The target was a metal-binding protein from the FCB group of bacteria, or possibly one domain of it: MTDGQRGRHRSSDKEGKRTIARLMSIPGVTAVVIGRSYGGKSLGRNRAVGDFKLQAKVRGGLKGVLQTSKGIQEIFIQVGEGAEEVARAIRDKF

The starting binder was an antibody Fv, made of a heavy and a light variable domain: VH: QLQLQESGPGLVKPSETLTLTCTVSGGSISAKYTSWVWIRQPPGKGLEWIGHITRSGSATYNPSLKSRVTVSVDTSKNQFSLKLNSVAATDTALYYCARLSFTAKIHGIDIWGQGTLVTVSS VL: QSALTQPASVSGSPGQSITISCTGTSSDVEGYNFVSWYQQHPGKAPELMIYKVSKRPSGVSDRFSGSKSGNTASLTISGLQAEDEADYYCSSYTWDPTLVFGGGTKLTVL

This is the structural model for those sequences.
Amino acid sequence: MTDGQRGRHRSSDKEGKRTIARLMSIPGVTAVVIGRSYGGKSLGRNRAVGDFKLQAKVRGGLKGVLQTSKGIQEIFIQVGEGAEEVARAIRDKF
Amino acid sequence: QLQLQESGPGLVKPSETLTLTCTVSGGSISAKYTSWVWIRQPPGKGLEWIGHITRSGSATYNPSLKSRVTVSVDTSKNQFSLKLNSVAATDTALYYCARLSFTAKIHGIDIWGQGTLVTVSS
Amino acid sequence: QSALTQPASVSGSPGQSITISCTGTSSDVEGYNFVSWYQQHPGKAPELMIYKVSKRPSGVSDRFSGSKSGNTASLTISGLQAEDEADYYCSSYTWDPTLVFGGGTKLTVL
């Protein structure tokens, strides 16, 4: 098994990995890239590790935030086509 | 069954502009979860992505070609086009148009045109 | 140059299994990017053989399989046949938002 090239950041939580896999399953999504992490922060009082909140449309896709065991983590979702439909699917499921 | 057909000149002089058009038949260029792609292949060499465009006109380009390339879509004609400026001998290639799908059933470049050879020669 | 590295050639005998590798130089393969594989016979357009790392389009033989480990995707062809002799390309859709192809691998059936 090779370690391969590392991305900019990775989720280490089992719940976070599951959330990323769910995002990857949405039609229109071509990639999920983990961005900057912010330690000690929370999405809210009743948020669990692995919870995801969509924030904004960005160039090439969508941006959201993943609740981690250590804080929060930016998540960029690349969309090949259908960004509004993908955003709706996220809001309905997450 | 959706089909793609490239059209345009087979011969272009150096420094001129190459324009190719891809006609989509048997389906709609406005289909959800798709993008429309130009790819080229120099003789004896590998595949090179040029750029792609969504049904709404949002285009993305290979950084190595970005300064010279424009991809456009005309939904009323069910066509998309490639314009490559200031061509040189290194732009000689077989040019493909293709469909890039992101659906639940298929994810990738699932339909290709037959390709059209473009030679750049003085 | 391609950000996806493939061997220039591989060979095998009929009935054997062969594997073609595709290694990225960034997070293009590792992490959460999909990889697809294309087969191209001489004089013909490429054909999609594998998408989403390991899935086959309808009509593609189950002799073709895909996997990924770390930063390397692999295409495996079992029960090698003469008609498998072709060029094979991997591809990934990266965040930059670029579509990249590997350099291609020529498979020779001995």

Residues are numbered sequentially along each chain, not by an antibody scheme. Binder residues are labelled heavy or light, and all others belong to the target. The structures and outcomes described here were all predicted by computer, and none was measured in an experiment.

The site centred on strands carrying Thr30 to Val33 and Phe76 to Val79. Around them lay loops bearing Pro27, Gly28, Arg59, Gly60, Gly80 and Glu81, and helices bearing Ile20, Met24 and Glu85. The heavy chain covered Pro27 to Thr30 and the acidic pair Glu81 and Glu85, while the light chain laid aromatic side chains over the strands and Met24. Each trial mutated the current lead, meaning the best design so far, and was judged against it.

Trial 1 applied heavy F102Q + light S26Y + light W95H to the starting design. Heavy Phe102, in CDR-H3, made a backbone-to-backbone hydrogen bond with Gly28 and rested against Gly28, Thr30, Gly80 and Glu81. Light Trp95, in CDR-L3, covered Val33 and Phe76 to Gln78, while light Ser26, in CDR-L1, had no lasting contact. Predicted affinity fell. The variant could not be placed reliably on the target, so its contacts were unknown. Exchanging two large aromatics for smaller, more polar residues probably sacrificed buried surface.

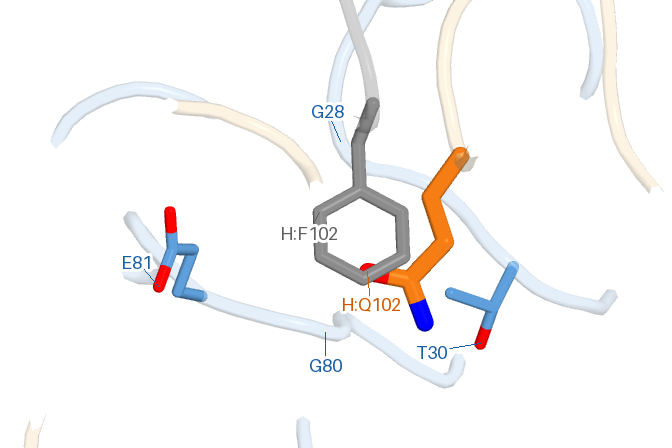
Heavy F102Q is shown with the old side chain in gray, the new one in orange, and target Gly28, Thr30, Gly80 and Glu81 in blue. In every panel, a dashed line is a polar contact in that particular model; the description keeps to bonds found in a majority of the models.

Trial 2 combined heavy S35I + heavy R55F. Heavy Ser35, in CDR-H1, grazed Gly80 and Glu81, and heavy Arg55, in CDR-H2, formed salt bridges with Glu81 and Glu85. The calculation strongly disfavored the pair and gave no dependable pose. Phenylalanine cannot balance a carboxylate's charge, so a likely problem was offering nonpolar side chains to an acidic patch.

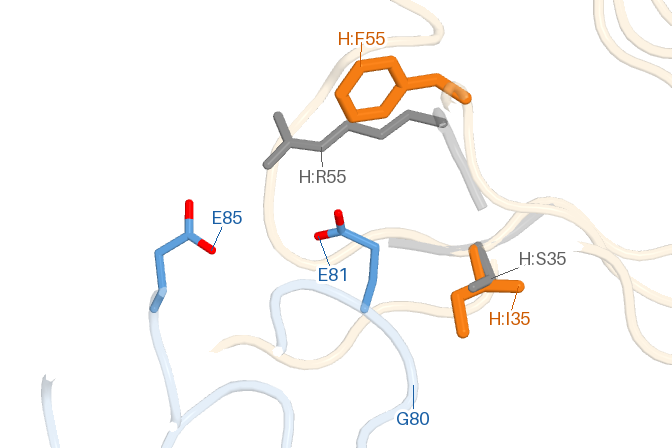
Heavy S35I + heavy R55F are shown beside target Gly80, Glu81 and Glu85.

Trial 3 tested heavy A104I + light Y32M. Heavy Ala104, in CDR-H3, just reached Pro27. Light Tyr32, in CDR-L1, lay among Ile20, Met24, Val32 and Ile34, its backbone hydrogen-bonded to that of Val32. The predicted effect was negative, and the new contacts were uncertain. Flexible methionine may have filled this hydrophobic patch less well than a ring, or isoleucine may have crowded Pro27.

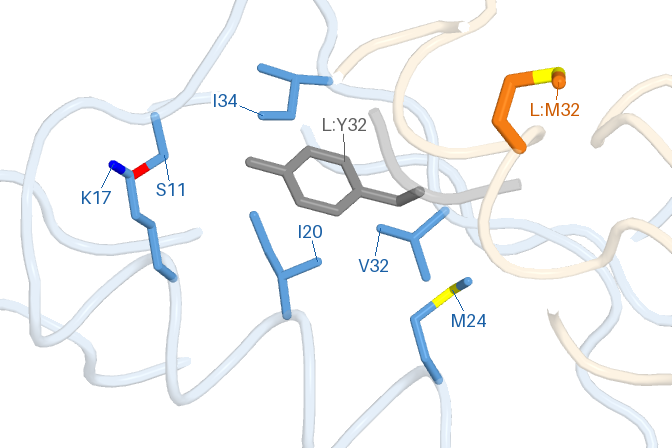
Light Y32M is shown with target residues including Ile20, Met24, Val32 and Ile34.

In trial 4 the mutations were heavy Y33F + heavy F102T. Heavy Tyr33, in CDR-H1, leaned on Pro27, Gly28 and Glu85 and bonded to Glu81 through its backbone, while heavy Phe102 spanned the Gly28 and Gly80 loops. Predicted affinity fell sharply. No trustworthy complex emerged, but threonine was plausibly too short to replace the ring, and losing the tyrosine hydroxyl may have added to the cost.

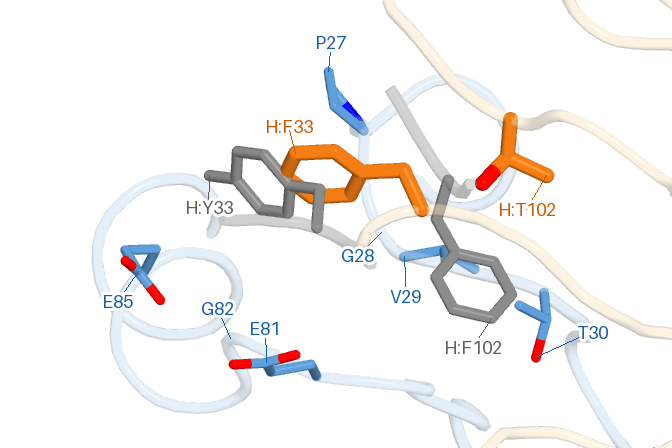
Heavy Y33F + heavy F102T are shown near target Pro27 to Thr30, Glu81 and Glu85.

Trial 5 paired heavy R55M + light T94I. Heavy Arg55 engaged Glu81 and Glu85, and light Thr94, in CDR-L3, hydrogen-bonded to Gln78 through its backbone. The variant was disfavored by the calculation, and its position was unresolved. Methionine keeps much of arginine's length without the charge, which again suggested a role for the salt bridges, although the isoleucine could also have contributed.

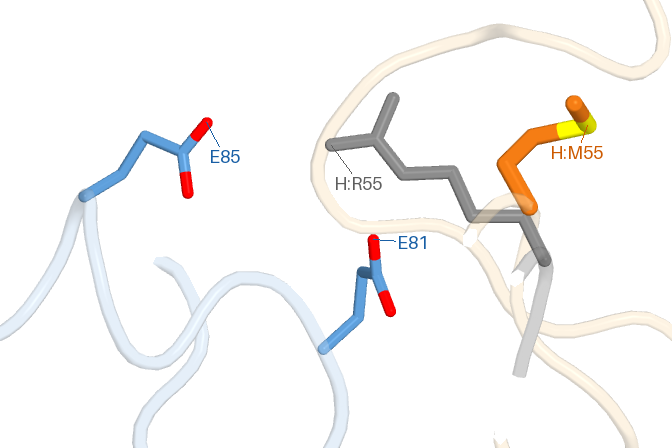
Heavy R55M is shown with target Glu81 and Glu85.

Trial 6 introduced heavy H107L + light W95F. Heavy His107, in CDR-H3, hydrogen-bonded to the Val29 backbone and touched Thr30, while light Trp95 lay across Val33 and Phe76 to Gln78. The predicted effect was strongly negative, with no reliable geometry to inspect. Leucine's side chain cannot hydrogen-bond and phenylalanine covers less area than tryptophan, so either could have been responsible.

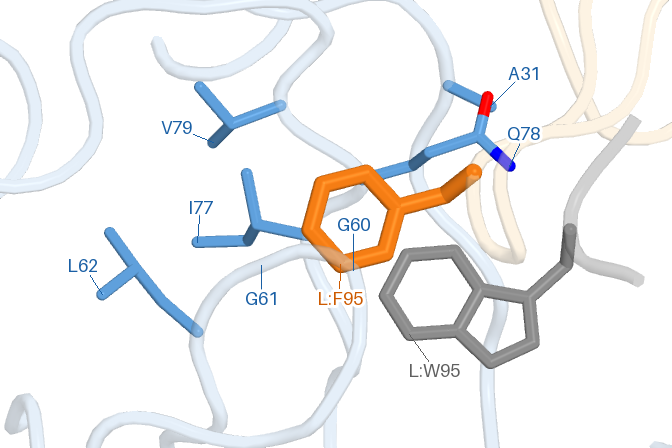
Light W95F is shown near target Ala31, Gly60 to Leu62 and Ile77 to Val79.

Trial 7 made heavy T34S + light E30A + light N33L, in the first CDR of each chain. Heavy Thr34 brushed Glu81, light Asn33 brushed Ala31, and light Glu30 had no consistent partner. Predicted affinity dropped. The variant had no well-defined pose, and such faint starting contacts did not explain the result.

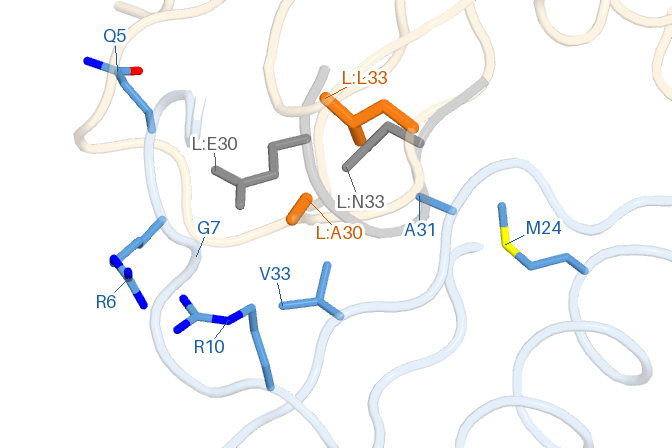
Light E30A + light N33L are shown with target residues including Arg6, Arg10, Ala31 and Val33.

Trial 8 tried heavy R55K + light P97E. Heavy Arg55 bridged Glu81 and Glu85, and light Pro97, in CDR-L3, skimmed Gln78. The calculation disfavored the change, leaving the starting design as the current lead. The new contacts could not be assigned. Lysine keeps the charge but lacks arginine's broad hydrogen-bonding group, so charge alone may have been insufficient, or the new glutamate may have been unsuitable.

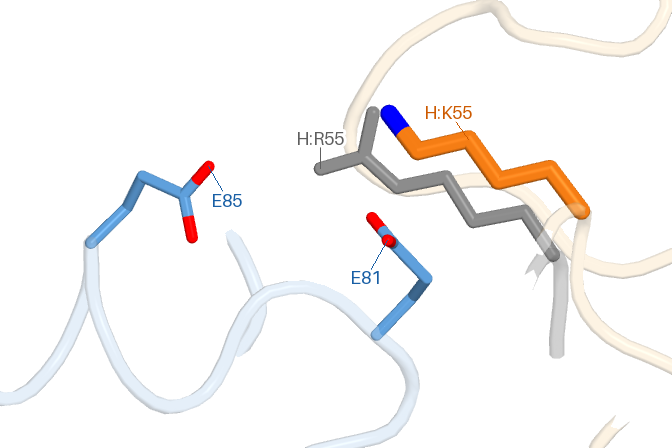
Heavy R55K is shown beside target Glu81 and Glu85.

Trial 9 combined light K52N + light P97R. Light Lys52, in CDR-L2, had only glancing contact with Met24, as light Pro97 did with Gln78. Predicted affinity rose, and this variant became the current lead. Light Asn52 remained marginal, but light Arg97 lay against Gln78 and hydrogen-bonded to the backbones of Gly60 and Val79. The binder also shifted: heavy Thr54 and heavy Ser56 gained hydrogen bonds to Glu81, while heavy Tyr33 lost its backbone bond there and gained a hydrogen bond to Glu85. Arginine's ability to reach exposed carbonyls was a plausible cause, though neither mutation was tested alone.

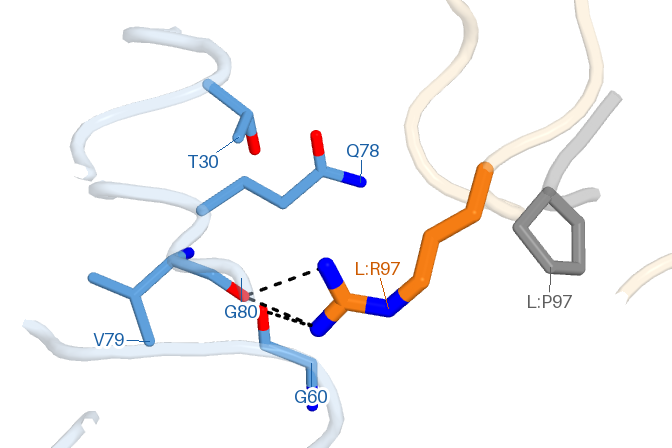
Light P97R is shown with target Thr30, Gly60 and Gln78 to Gly80.

Trial 10 tested heavy S35Y + light G31F + light Y93L. Heavy Ser35 now had no stable contact, light Gly31 in CDR-L1 grazed Val32 and Ile34, and light Tyr93 in CDR-L3 rested on Thr30. The set was favored by the calculation, and all three were carried forward. Heavy Tyr35 met Gly80, light Phe31 met Val33, and light Leu93 kept the Thr30 contact. Heavy Tyr33 regained its backbone bond to Glu81 as heavy Thr54 and heavy Ser56 let go. The new rings may have filled spare room at the rim, and leucine may have fitted Thr30 better.

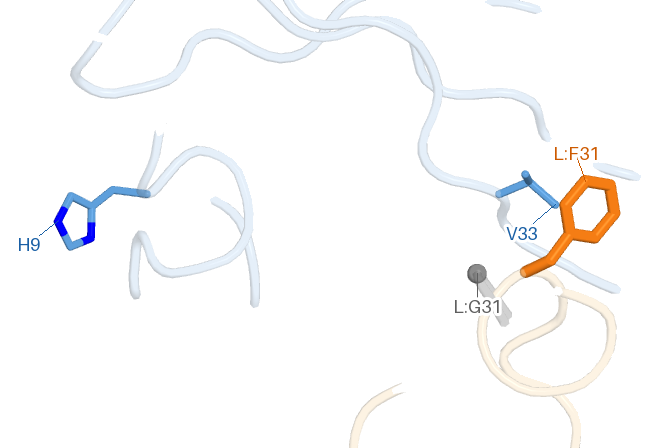
Light G31F is shown near target His9 and Val33.

Trial 11 paired heavy T34S + light T98Q. Heavy Thr34 lightly touched Glu81, and light Thr98, in CDR-L3, made no persistent contact. The predicted effect was positive, so both joined the current lead. Heavy Ser34 still only brushed Glu81 and light Gln98 found no regular partner, leaving the gain unexplained. Heavy T34S had also been in the disfavored trial 7, a reminder that a combination's result cannot be assigned to each member.

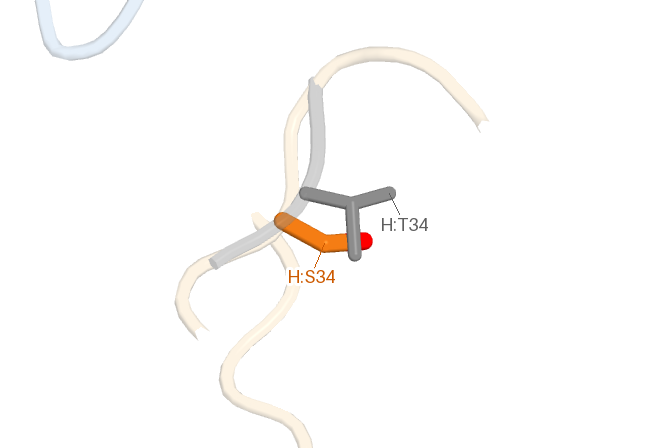
Heavy T34S is shown with no target residue near enough to draw.

Trial 12 introduced heavy Y35R + heavy A104T + light E30K. In the current lead, heavy Tyr35 only skimmed Thr30 and Gly80, heavy Ala104 sat against Pro27, and light Glu30 had no regular contact. Predicted affinity fell steeply. Heavy Arg35 bonded to the Gly80 backbone, heavy Thr104 stayed on Pro27, and light Lys30 reached Val33. However, heavy Tyr33 and heavy Phe102 lost their packing against Glu81, and heavy His107 lost a hydrogen bond it had acquired to the Met24 backbone. The added contacts apparently came at the expense of more valuable ones.

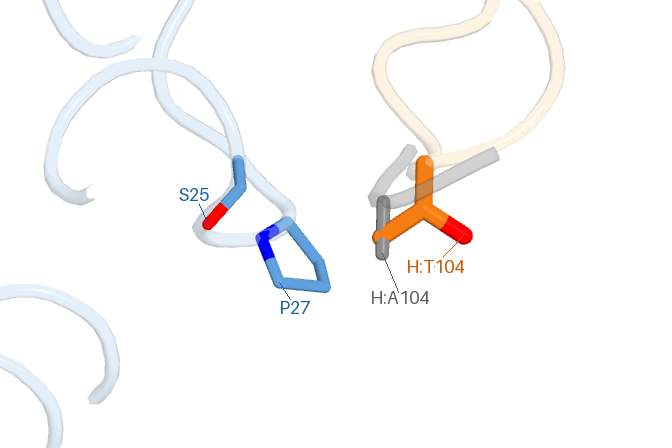
Heavy A104T is shown beside target Ser25 and Pro27.

Trial 13 made heavy I109M + light L93Y. Heavy Ile109, in CDR-H3, had no lasting target contact, and light Leu93 touched Thr30. The calculation disfavored the pair. Heavy Met109 likewise found no partner, the restored tyrosine still met Thr30, and light Arg97 gained packing against Gln78, so the contacts offered no clear reason. The result agreed with trial 10 in suggesting a preference for leucine, but methionine could instead have disturbed CDR-H3.

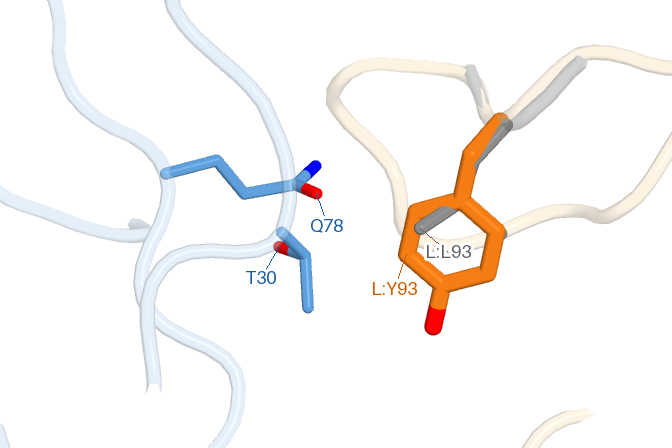
Light L93Y is shown with target Thr30 and Gln78.

Trial 14 combined heavy Y33W + heavy T103Y + light S27Y. Heavy Tyr33 lay against Pro27, Gly28 and Glu81 and hydrogen-bonded to Glu81 and Glu85. Heavy Thr103, in CDR-H3, grazed Pro27, and light Ser27, in CDR-L1, had no stable partner. The predicted effect was negative. Heavy Trp33 spread onto Glu85 and Val86 but lacked the Glu85 hydrogen bond, heavy Tyr103 pressed on Pro27, and light Tyr27 stayed unengaged. Despite gains elsewhere, heavy His107 lost its hold on Met24. Extra bulk seemingly did not repay the lost hydrogen bonds.

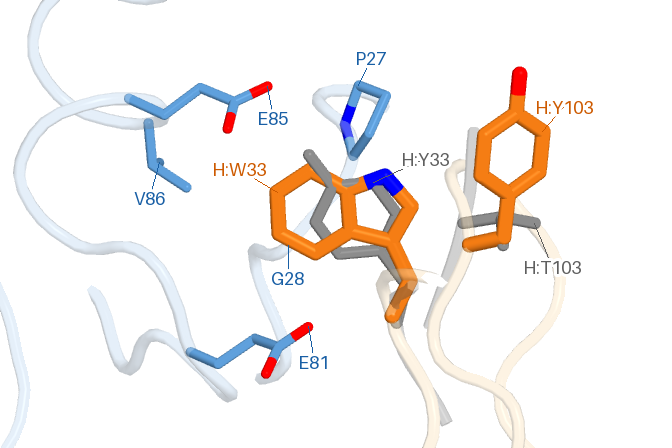
Heavy Y33W + heavy T103Y are shown with target Pro27, Gly28, Glu81, Glu85 and Val86.

Trial 15 tested heavy Y33K + light Y32R. Heavy Tyr33 linked the Pro27 loop to Glu81 and Glu85, and light Tyr32 by now rested on Val33. The variant was strongly disfavored by the calculation. Heavy Lys33 hardly engaged either glutamate, while light Arg32 met Ala31 and hydrogen-bonded to Gln78. The binder moved, and heavy Phe102 lost Gly28 as heavy His107 lost its bond to Met24. A complementary charge was probably no substitute for a ring that helped seat the heavy chain.

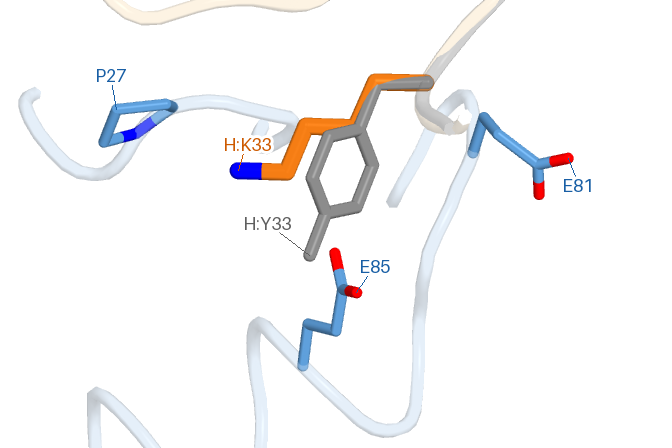
Heavy Y33K is shown near target Pro27, Glu81 and Glu85.

Trial 16 paired heavy S34G + heavy F102V. Heavy Ser34 brushed Glu81, and heavy Phe102 contacted Gly28, Thr30, Gly80 and Glu81. Predicted affinity fell. Heavy Gly34 had no consistent contact, and heavy Val102 kept only Thr30, without the backbone bond to Gly28. In the altered pose, heavy Thr54 and heavy Ser56 bonded to Glu81, but heavy Tyr33 left Pro27 and Gly28, and heavy Lys32 lost a salt bridge to Glu85. As in trials 1 and 4, a smaller side chain probably could not span the two loops.

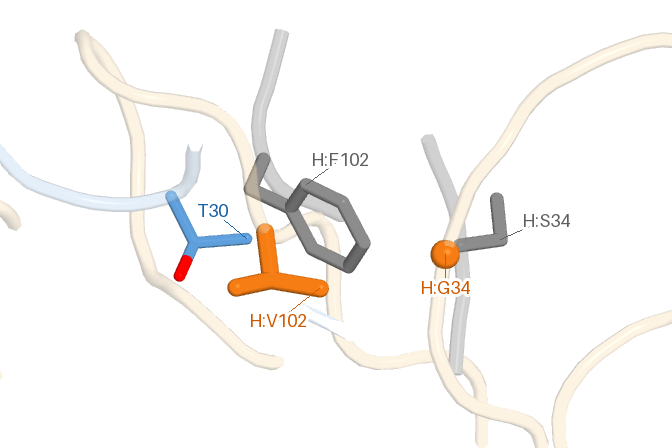
Heavy S34G + heavy F102V are shown with target Thr30.

The best design overall came from trial 11, and its predicted affinity was far above that of the start. It carried heavy T34S + heavy S35Y + light G31F + light K52N + light Y93L + light P97R + light T98Q, and its interface was modelled with moderate confidence.

Its sequence was: VH: QLQLQESGPGLVKPSETLTLTCTVSGGSISAKYSYWVWIRQPPGKGLEWIGHITRSGSATYNPSLKSRVTVSVDTSKNQFSLKLNSVAATDTALYYCARLSFTAKIHGIDIWGQGTLVTVSS VL: QSALTQPASVSGSPGQSITISCTGTSSDVEFYNFVSWYQQHPGKAPELMIYNVSKRPSGVSDRFSGSKSGNTASLTISGLQAEDEADYYCSSLTWDRQLVFGGGTKLTVL

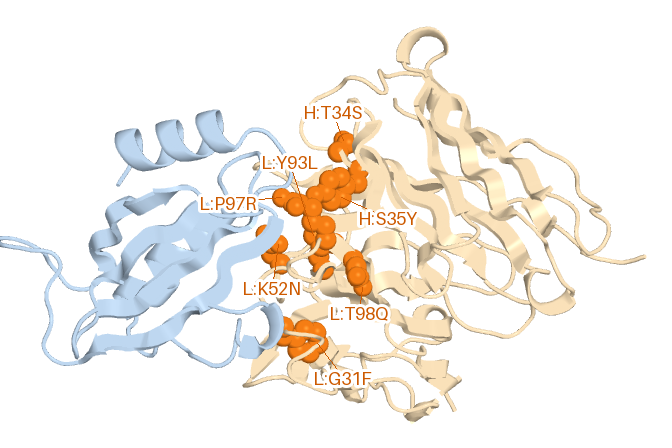
The final complex is shown with the target in pale blue, the binder in pale orange and the mutated side chains as orange spheres.

Against this target, the predictions favored a core of aromatic residues: heavy Phe102 between Gly28 and Gly80, heavy Tyr33 over Pro27 with a hydrogen bond to Glu85, light Trp95 across Val33 and Phe76 to Gln78, and light Tyr32 on Val33. Light Phe34 and light Leu93 supplied nonpolar cover for Thr30, and small heavy Ala104 fitted against Pro27.

Around that core, the predictions favored matched charges, with heavy Arg55 at Glu81, heavy Lys32 at Glu85 and light Asp96 at Arg59. They also favored side chains able to hydrogen-bond to exposed target backbone, namely heavy His107 at Met24 and Val29 and light Arg97 at Gly60 and Val79. Because mutations always came in groups, these individual preferences remained inferences. Predicted gains came mostly from changing lightly engaged positions. The changes to avoid were shrinking the core aromatics, replacing heavy Arg55, and adding bulk or charge that displaced established hydrogen bonds.